Interface substitutions in an antibody Fv modelled against a TusA-related sulfurtransferase

The surface covered by the binder is a helical face of the TusA-related sulfurtransferase from Clostridium gasigenes, together with neighbouring loops and strands. It combines hydrophobic side chains with both basic and acidic ones. All structures and effects described here come from computational assessment of the interface, not from experiment.

Target sequence: MILIDGRGLSCPQPVVLTKKGLVEDKKGIDILVDCNTAKQNIIRYCEGVGYKVTIESKDEDILLKIRK

Starting Fv: VH: QVQLVESGGGVVQPGRSLRLSCAASGFTFDIYEDHWVRQAPGKGLEWVAVIIEYEDIKYYADSVKGRFTISRDNSKNTLYLQMNSLRAEDTAVYYCARGEFPLNPEEPWKGIWGQGTMVTVSS VL: DIQMTQSPSTLSASVGDRVTITCRASQSIRLRLAWYQQKPGKAPKLLIYKASKLLSGVPLRFSGSGSGTEFTLTISSLQPDDFATYYCQQVDSDYTFGQGTKVEIK

This is the structural model for those sequences.
């Protein structure tokens, strides 16, 4: 699985990284975020296109595991 | 390498309009966002606007909201700032800047700036 | 709006000095902070992103630290090329810059 680091970006950008990462690996990706808005945007996008999202807390960060 | 060149600055009267251009040359596969940042003579940096390339998401500083419009023409690889209802306090050097964000977390981000174009708003 | 407060506004230092510049955000921005260097008549140059990550080609004497609301830029041994104005920028929302810190030769 590709691990993408979406931390430190403005909140709209991590969903863009997610979209591009899923083009590169259609089976799924992992992405780290540090913004609740980014988390919610990624979940909404991924579930809308047929992926399931598992969430893990990583200290103050959030790991999203995205799988078909 | 992406390079940015601004144009369209000049001297205008208050209440008039100007359109700034930022021509990008080069190519990136990376995700990016484009900004306008201004600096009044002898003053600090002030962020003006951003456009997020993939979805055309736009944000503006409160000081310019409703008067300025950021846009991009991808066929010309050019960023624009449409500035309406100009005021004396809009007098500044205007920079375009691009943040590039690689998918590969081992690669560093890039911050690319143009050299700026001067806008003077005076009677 | 997230307010960014830099200190000091001006700093006099000699070549070889350790220099520390502080930036404080009015609310937590986690790691969404960048540092820039600007010389007179030139465009700003990005030095550090994600609070602590150096861009390629930035000398190792530069370092950034902090998270949340308190951030520092450190120059471990000031060089002649480092006399400039430094800005922090939050990239959480509004992309607000600090007021700047001018580093002058003593």
């Amino acid at each position: 699985m590709i691990l993408i680091d979406g931390r430190g970006l403005s909140c709209p950008q991590p969903v863009v990284l997610t979209k591009k990462g899923l083009v590169e690996d259609k089976k799924g990706i992992d992405i780290l975020v540090d913004c609740n808005t980014a988390k919610q945007n990624i979940i909404r996008y991924c579930e809308g296109v047929g992926y399931k999202v598992t969430i893990e807390s990583k200290d103050e960060d959030i790991l999203l595991k995205i799988r078909k | 390498q992406v390079q940015l060149v601004e144009s369209g600055g000049g001297v205008v009267q208050p209440g008039r309009s100007l359109r700034l251009s930022c021509a990008a040359s080069g190519f990136t596969f990376d995700i990016y966002e484009d900004h306008w940042v201004r600096q009044a003579p002898g003053k600090g940096l002030e962020w003006v606007a951003v456009i997020i390339e993939y979805e055309d998401i736009k944000y503006y500083a409160d000081s310019v909201k409703g008067r300025f419009t950021i846009s991009r023409d991808n066929s010309k690889n050019t960023l624009y700032l449409q500035m309406n209802s100009l005021r004396a306090e809009d007098t500044a050097v205007y920079y375009c800047a691009r943040g590039e964000f690689p998918l590969n977390p081992e690669e560093p981000w890039k911050g690319i700036w143009g050299q700026g174009t001067m806008v003077t708003v005076s009677s | 709006d997230i307010q960014m407060t830099q200190s000091p506004s001006t700093l006099s230092a000699s070549v070889g000095d350790r220099v520390t510049i502080t930036c404080r955000a009015s609310q937590s921005i986690r790691l969404r902070l960048a540092w820039y260097q600007q010389k007179p008549g030139k465009a700003p140059k990005l030095l550090i992103y994600k609070a602590s990550k150096l861009l390629s080609g930035v000398p190792l004497r530069f370092s950034g630290s902090g998270s949340g609301t308190e951030f520092t830029l450190t120059i471990s041994s000031l060089q002649p090329d480092d006399f400039a104005t430094y800005y922090c920028q939050q990239v959480d929302s509004d992309y607000t810059f600090g007021q700047g810190t001018k580093v002058e030769i003593k």

Binder residues are marked HC (heavy chain) or LC (light chain) and numbered sequentially along each chain, not by an antibody scheme. Each mutant is built on and compared with the reference, the best design up to that point.

Once HC I31→V and HC F101→L are in the sequence, predicted affinity is lower. In the reference, HC I31 in CDR-H1 rests against target V16, L17 and K20, and HC F101 in CDR-H3 against target L9 and Q13. Both substitutions shrink a hydrophobic side chain. The mutant cannot be placed reliably on the target, and this pair alone does not reveal which change is responsible.

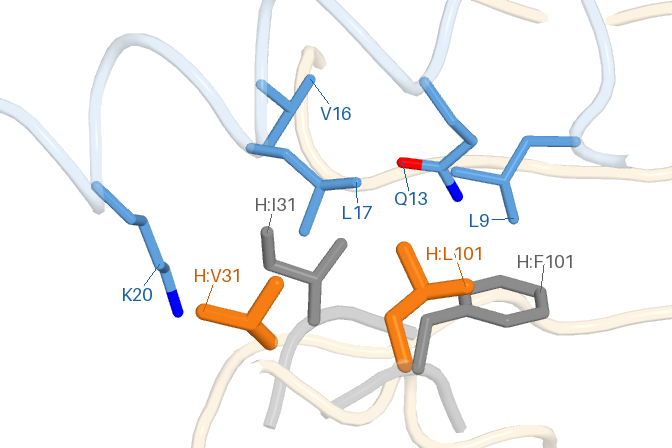
HC I31→V and HC F101→L laid onto the reference pose near target L9, Q13, V16, L17 and K20, with old side chains gray, new ones orange and target residues blue. Throughout, dashed lines are the polar contacts of just the one model drawn; a bond that most other predictions lack is treated as absent in the text.

The verdict on HC I31→Y is reduced binding in the model. The packing of isoleucine on target V16, L17 and K20 gives way to an uncertain binding mode. A phenol ring is probably too bulky for this position against the helix.

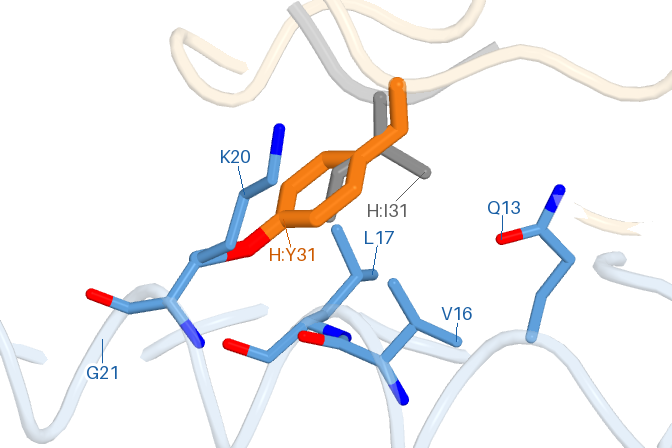
HC I31→Y with target Q13, V16, L17, K20 and G21.

According to the structural model, LC R30→K with LC Y95→V decreases binding to the target. LC R30 in CDR-L1 originally contacts target E60, hydrogen-bonds to its backbone and forms a salt bridge with D61, while LC Y95 in CDR-L3 hydrogen-bonds to target S10. Lysine keeps the charge but offers fewer hydrogen-bonding options, and valine has no hydroxyl. Either loss could matter, and no dependable complex emerges to distinguish them.

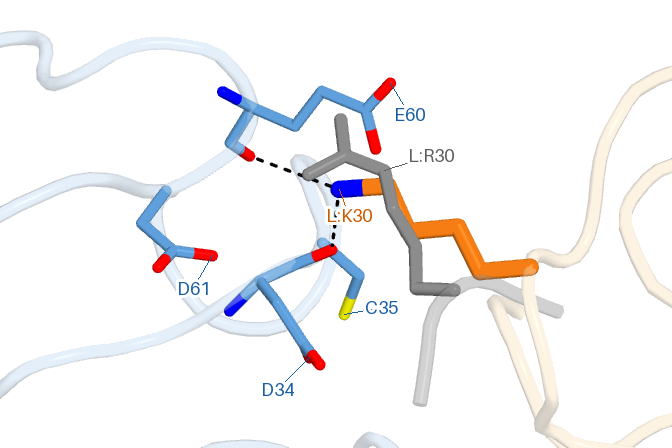
LC R30→K with target D34, C35, E60 and D61.

With HC I31→V alone in the sequence, predicted affinity is much higher. Valine touches the same target residues, V16, L17 and K20, with one carbon fewer. Elsewhere, a hydrogen bond to the target D34 backbone passes from LC R32 to LC R30. These contacts do not explain so large a gain, although a smaller side chain may let the loop seat more comfortably. The result also implicates HC F101→L in the earlier double mutant. This mutant becomes the reference.

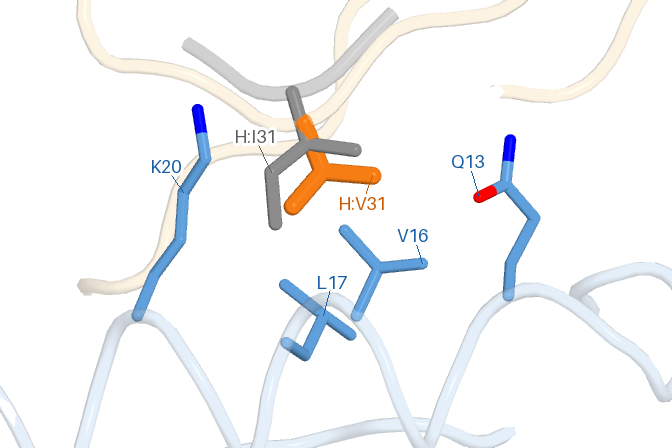
HC I31→V with target Q13, V16, L17 and K20.

For HC Y32→L, the computed verdict is greatly reduced binding. This CDR-H1 tyrosine hydrogen-bonds to target Q13 through its backbone, which leucine could also do, yet the mutant has no well-defined position on the target. The ring may therefore act indirectly by supporting the loop's shape.

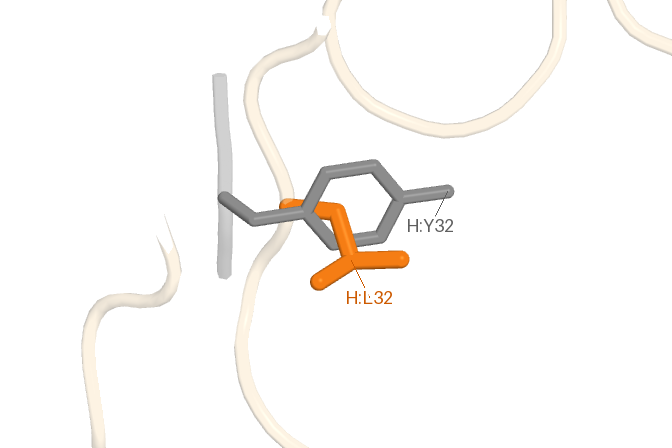
Close-up of HC Y32→L, with no target residue near enough to be drawn.

In the structural model, the combination of HC F101→Y, HC P102→M and LC Y95→S sharply decreases binding. In the reference, HC F101 lies against target L9, HC P102 grazes L17 and LC Y95 hydrogen-bonds to S10. The mutant's placement is unresolved. A hydroxyl added at a hydrophobic contact, a less constrained CDR-H3 and a shorter reach toward target S10 are all plausible causes.

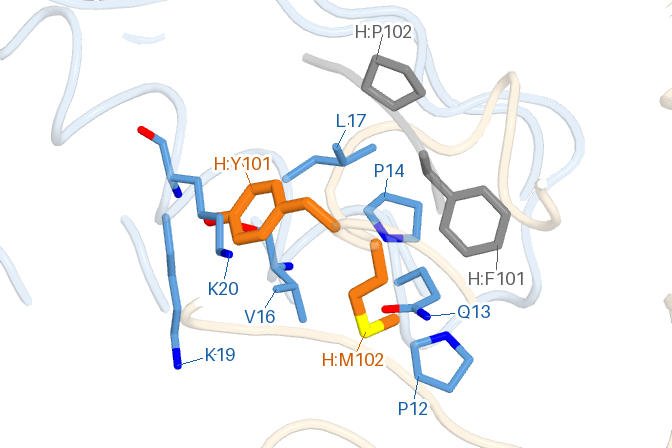
HC F101→Y and HC P102→M laid onto the reference pose, with target P12, Q13, P14, V16, L17, K19 and K20.

Once HC D30→G and HC P105→L are introduced, expected affinity is much lower. HC D30 only brushes target K20, whereas glycine makes a backbone hydrogen bond to it, as HC F29 loses its own. Leucine turns the marginal contact of HC P105 with target L3 and D5 into firmer packing, and LC R32 regains its bond to the target D34 backbone. These contacts do not account for the decline. Adding a glycine and removing a proline may make the two loops too flexible.

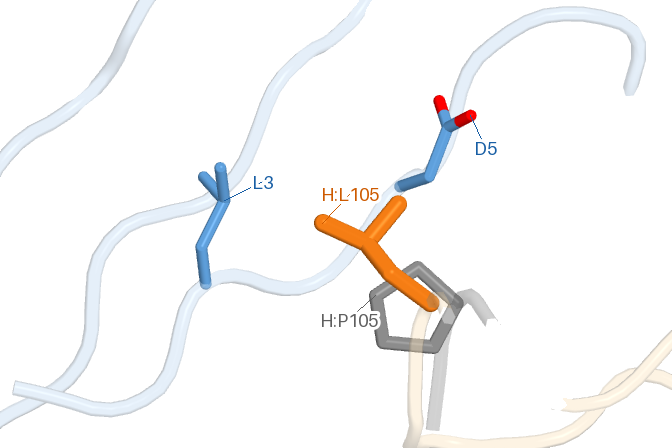
HC P105→L with target L3 and D5.

The modelled verdict on HC E33→D is reduced binding. Glutamate and aspartate both hydrogen-bond to target Q13 from CDR-H1. The side chain shortens by one methylene and keeps its charge, and the contacts offer no explanation for the loss.

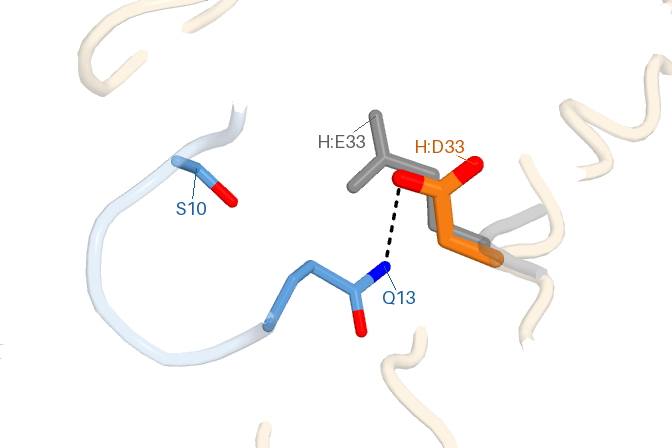
HC E33→D with target S10 and Q13.

According to the model, HC N104→R together with HC P105→I increases binding to the target. HC N104 has no persistent target contact, but arginine lies against target I2 and forms a salt bridge with E24. Isoleucine packs against target L3 and D5, which proline scarcely reaches, and makes a main-chain hydrogen bond with L3. Unlike proline, it has a backbone NH, and its branched shape suits pairing with a strand. LC R30 loses its bond to the target E60 backbone. The two CDR-H3 changes share the credit and are carried into the new reference.

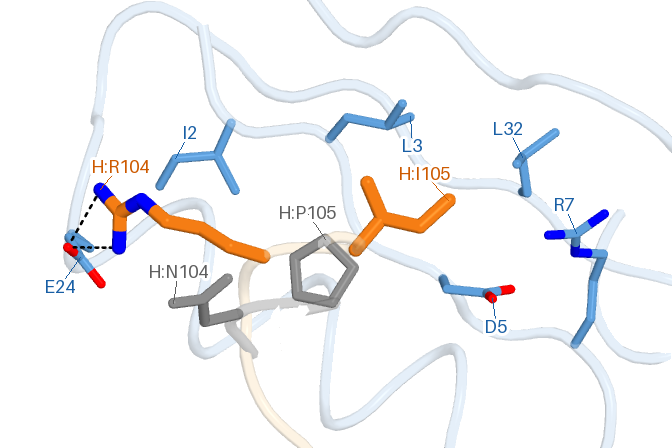
HC N104→R and HC P105→I with target I2, L3, D5, R7, E24 and L32.

With HC F101→L in this sequence, predicted affinity is much lower. Leucine still touches target L9 and Q13, and contacts even appear elsewhere, between HC E55 and target K19, LC R32 and target L9, and LC K50 and the target D5 backbone. The list of partners thus does not explain the loss. The broad, flat phenyl ring probably fills this site better, consistent with the earlier mutant containing this leucine.

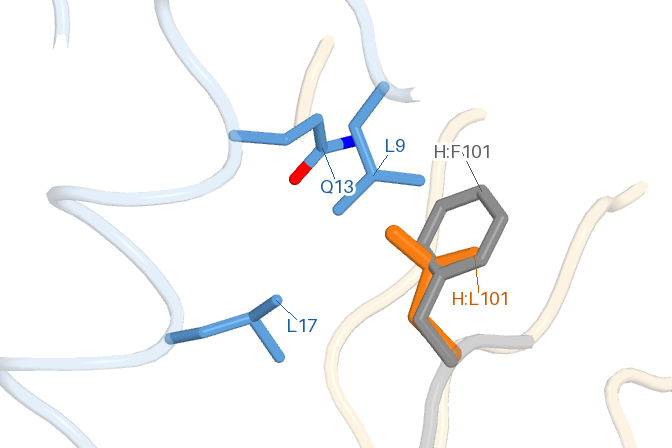
HC F101→L with target L9, Q13 and L17.

The verdict on HC Y54→L is essentially unchanged binding in the model. This CDR-H2 tyrosine lies against target V16 and K19, and leucine against V16 and K20. Neighbouring HC E55 gains contact with target V16 and a salt bridge with K19. The ring appears dispensable, but the reference is retained.

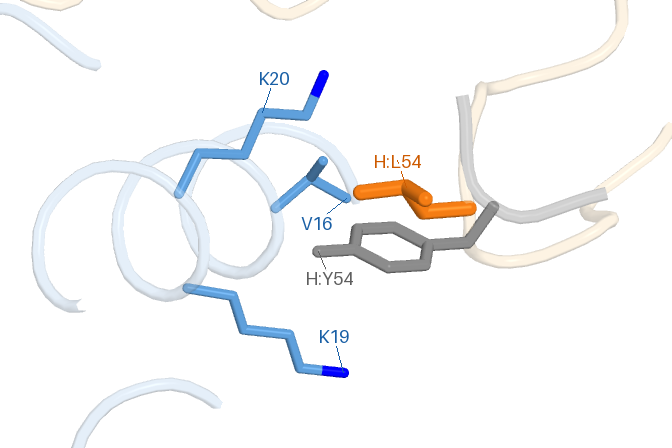
HC Y54→L with target V16, K19 and K20.

The structural model indicates that HC E33→L, HC L103→H and LC R32→F together greatly decrease binding. In the reference, HC E33 hydrogen-bonds to target Q13, and HC L103 rests on target K20 and G21. LC R32 contacts target G8, the L9 backbone and, through a salt bridge, D34. The mutant replaces two charged side chains with nonpolar ones and an aliphatic one with a polar ring. It yields no credible binding geometry, and the individual contributions remain unknown.

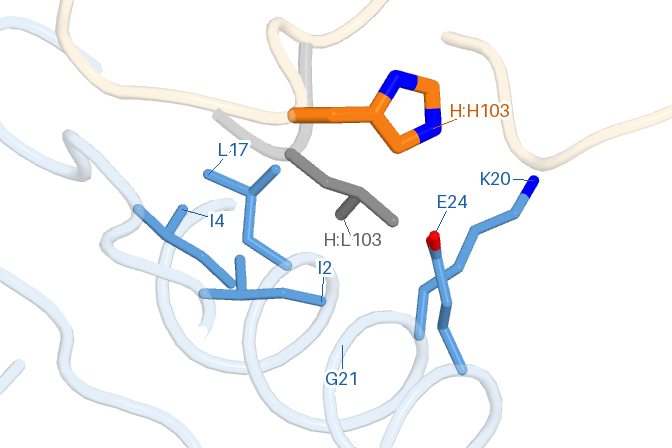
HC L103→H laid onto the reference pose, with target I2, I4, L17, K20, G21 and E24.

Once HC D30→N and LC R32→A are in place, computed affinity is about the same. HC N30 loses the backbone hydrogen bond to target K20 and is left just touching it. LC A32 keeps the contact with target G8 but loses the L9 hydrogen bond and the D34 salt bridge. LC R30 takes over both interactions, which probably compensates. Neither substitution is kept.

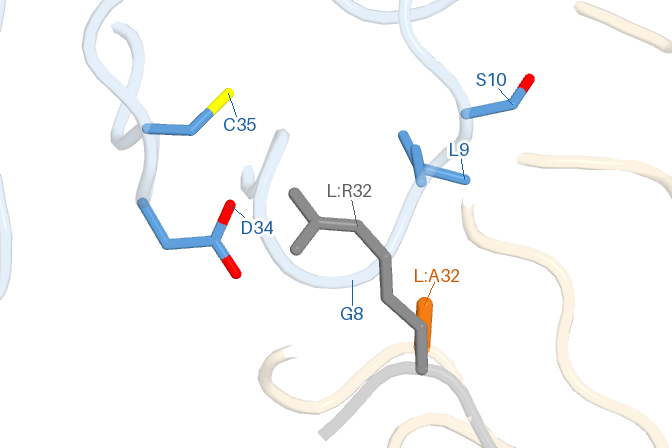
LC R32→A with target G8, L9, S10, D34 and C35.

The predicted verdict on HC E33→D, now in the reference containing HC R104 and HC I105, is essentially unchanged binding. The hydrogen bond to target Q13 persists, while HC E55 gains a salt bridge with target K19 and LC R32 a contact with target L9. Given its earlier cost, the effect of aspartate seems to depend on context. The reference stands.

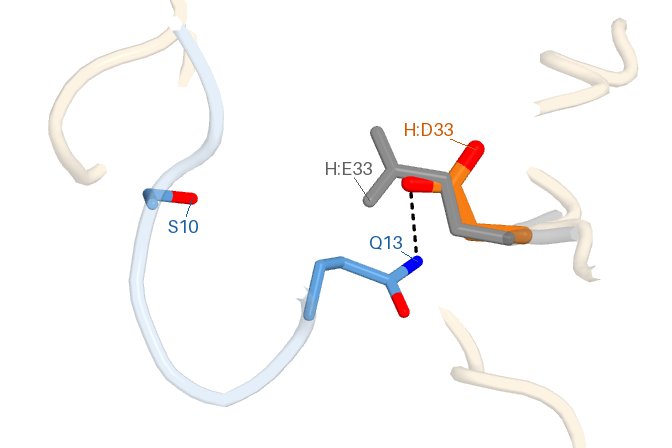
HC E33→D with target S10 and Q13.

According to the structural model, HC E33→D combined with HC I52→Y and HC Y54→E increases binding to the target. HC D33 maintains the bond to target Q13. In CDR-H2, HC I52 touches only target P12, whereas tyrosine covers P12 and Q13 and hydrogen-bonds to S10. HC E54 preserves the contact with target V16 and replaces packing on K19 with a salt bridge. Since aspartate alone is neutral here, the gain probably comes from the CDR-H2 pair, whose effects are not separated. All three substitutions are kept.

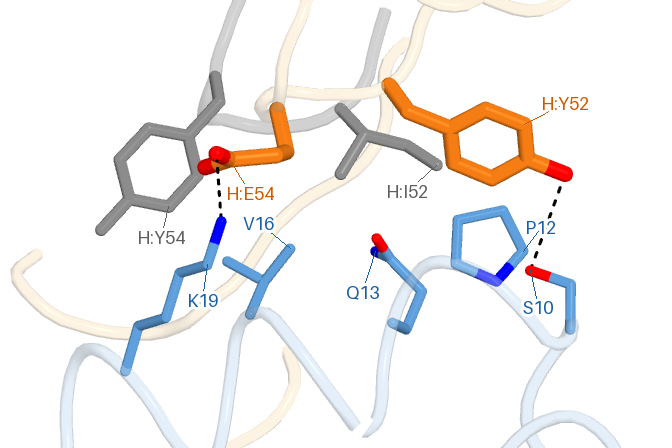
HC I52→Y and HC Y54→E with target S10, P12, Q13, V16 and K19.

This mutant is the best design overall, with a confidently modelled interface and predicted binding far better than at the start. It carries HC V31, D33, Y52, E54, R104 and I105, with the LC unchanged.

Final Fv: VH: QVQLVESGGGVVQPGRSLRLSCAASGFTFDVYDDHWVRQAPGKGLEWVAVIYEEEDIKYYADSVKGRFTISRDNSKNTLYLQMNSLRAEDTAVYYCARGEFPLRIEEPWKGIWGQGTMVTVSS VL: DIQMTQSPSTLSASVGDRVTITCRASQSIRLRLAWYQQKPGKAPKLLIYKASKLLSGVPLRFSGSGSGTEFTLTISSLQPDDFATYYCQQVDSDYTFGQGTKVEIK

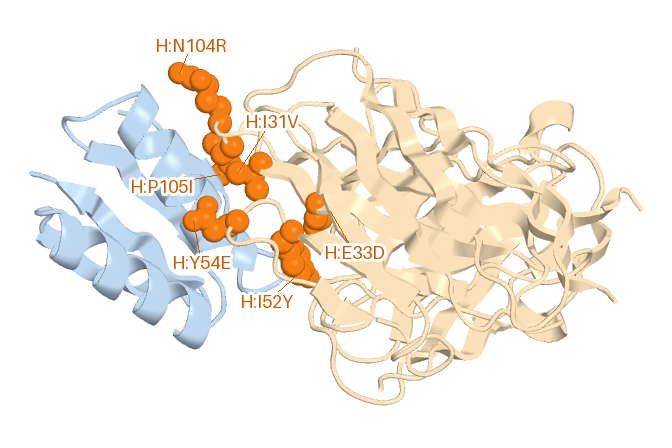
The whole final complex, with the target pale blue, the binder pale orange and side chains that differ from the start as orange spheres.

For this target, the predictions favor a compact valine at HC 31 against the helix residues V16, L17 and K20, tyrosine retained at HC 32, and phenylalanine at HC 101 over target L9. Around this core, the best model has an acidic hydrogen-bond partner for target Q13 at HC 33, a tyrosine at HC 52 spanning target S10 to Q13, and nonpolar contacts from HC L103 and HC W109. Charges are complementary: HC E53 and E54 meet target K20 and K19, while HC R104, LC K50 and LC R32 meet target E24, D5 and D34. The last role can apparently pass to LC R30. Isoleucine at HC 105, tested only alongside HC R104, pairs with the target strand at L3.

The predictions disfavor tyrosine at HC 31 and leucine at HC 32 or HC 101. They also argue, on evidence from combined substitutions only, against pairing HC G30 with HC L105 or replacing LC Y95. Additional contacts do not by themselves imply better predicted binding.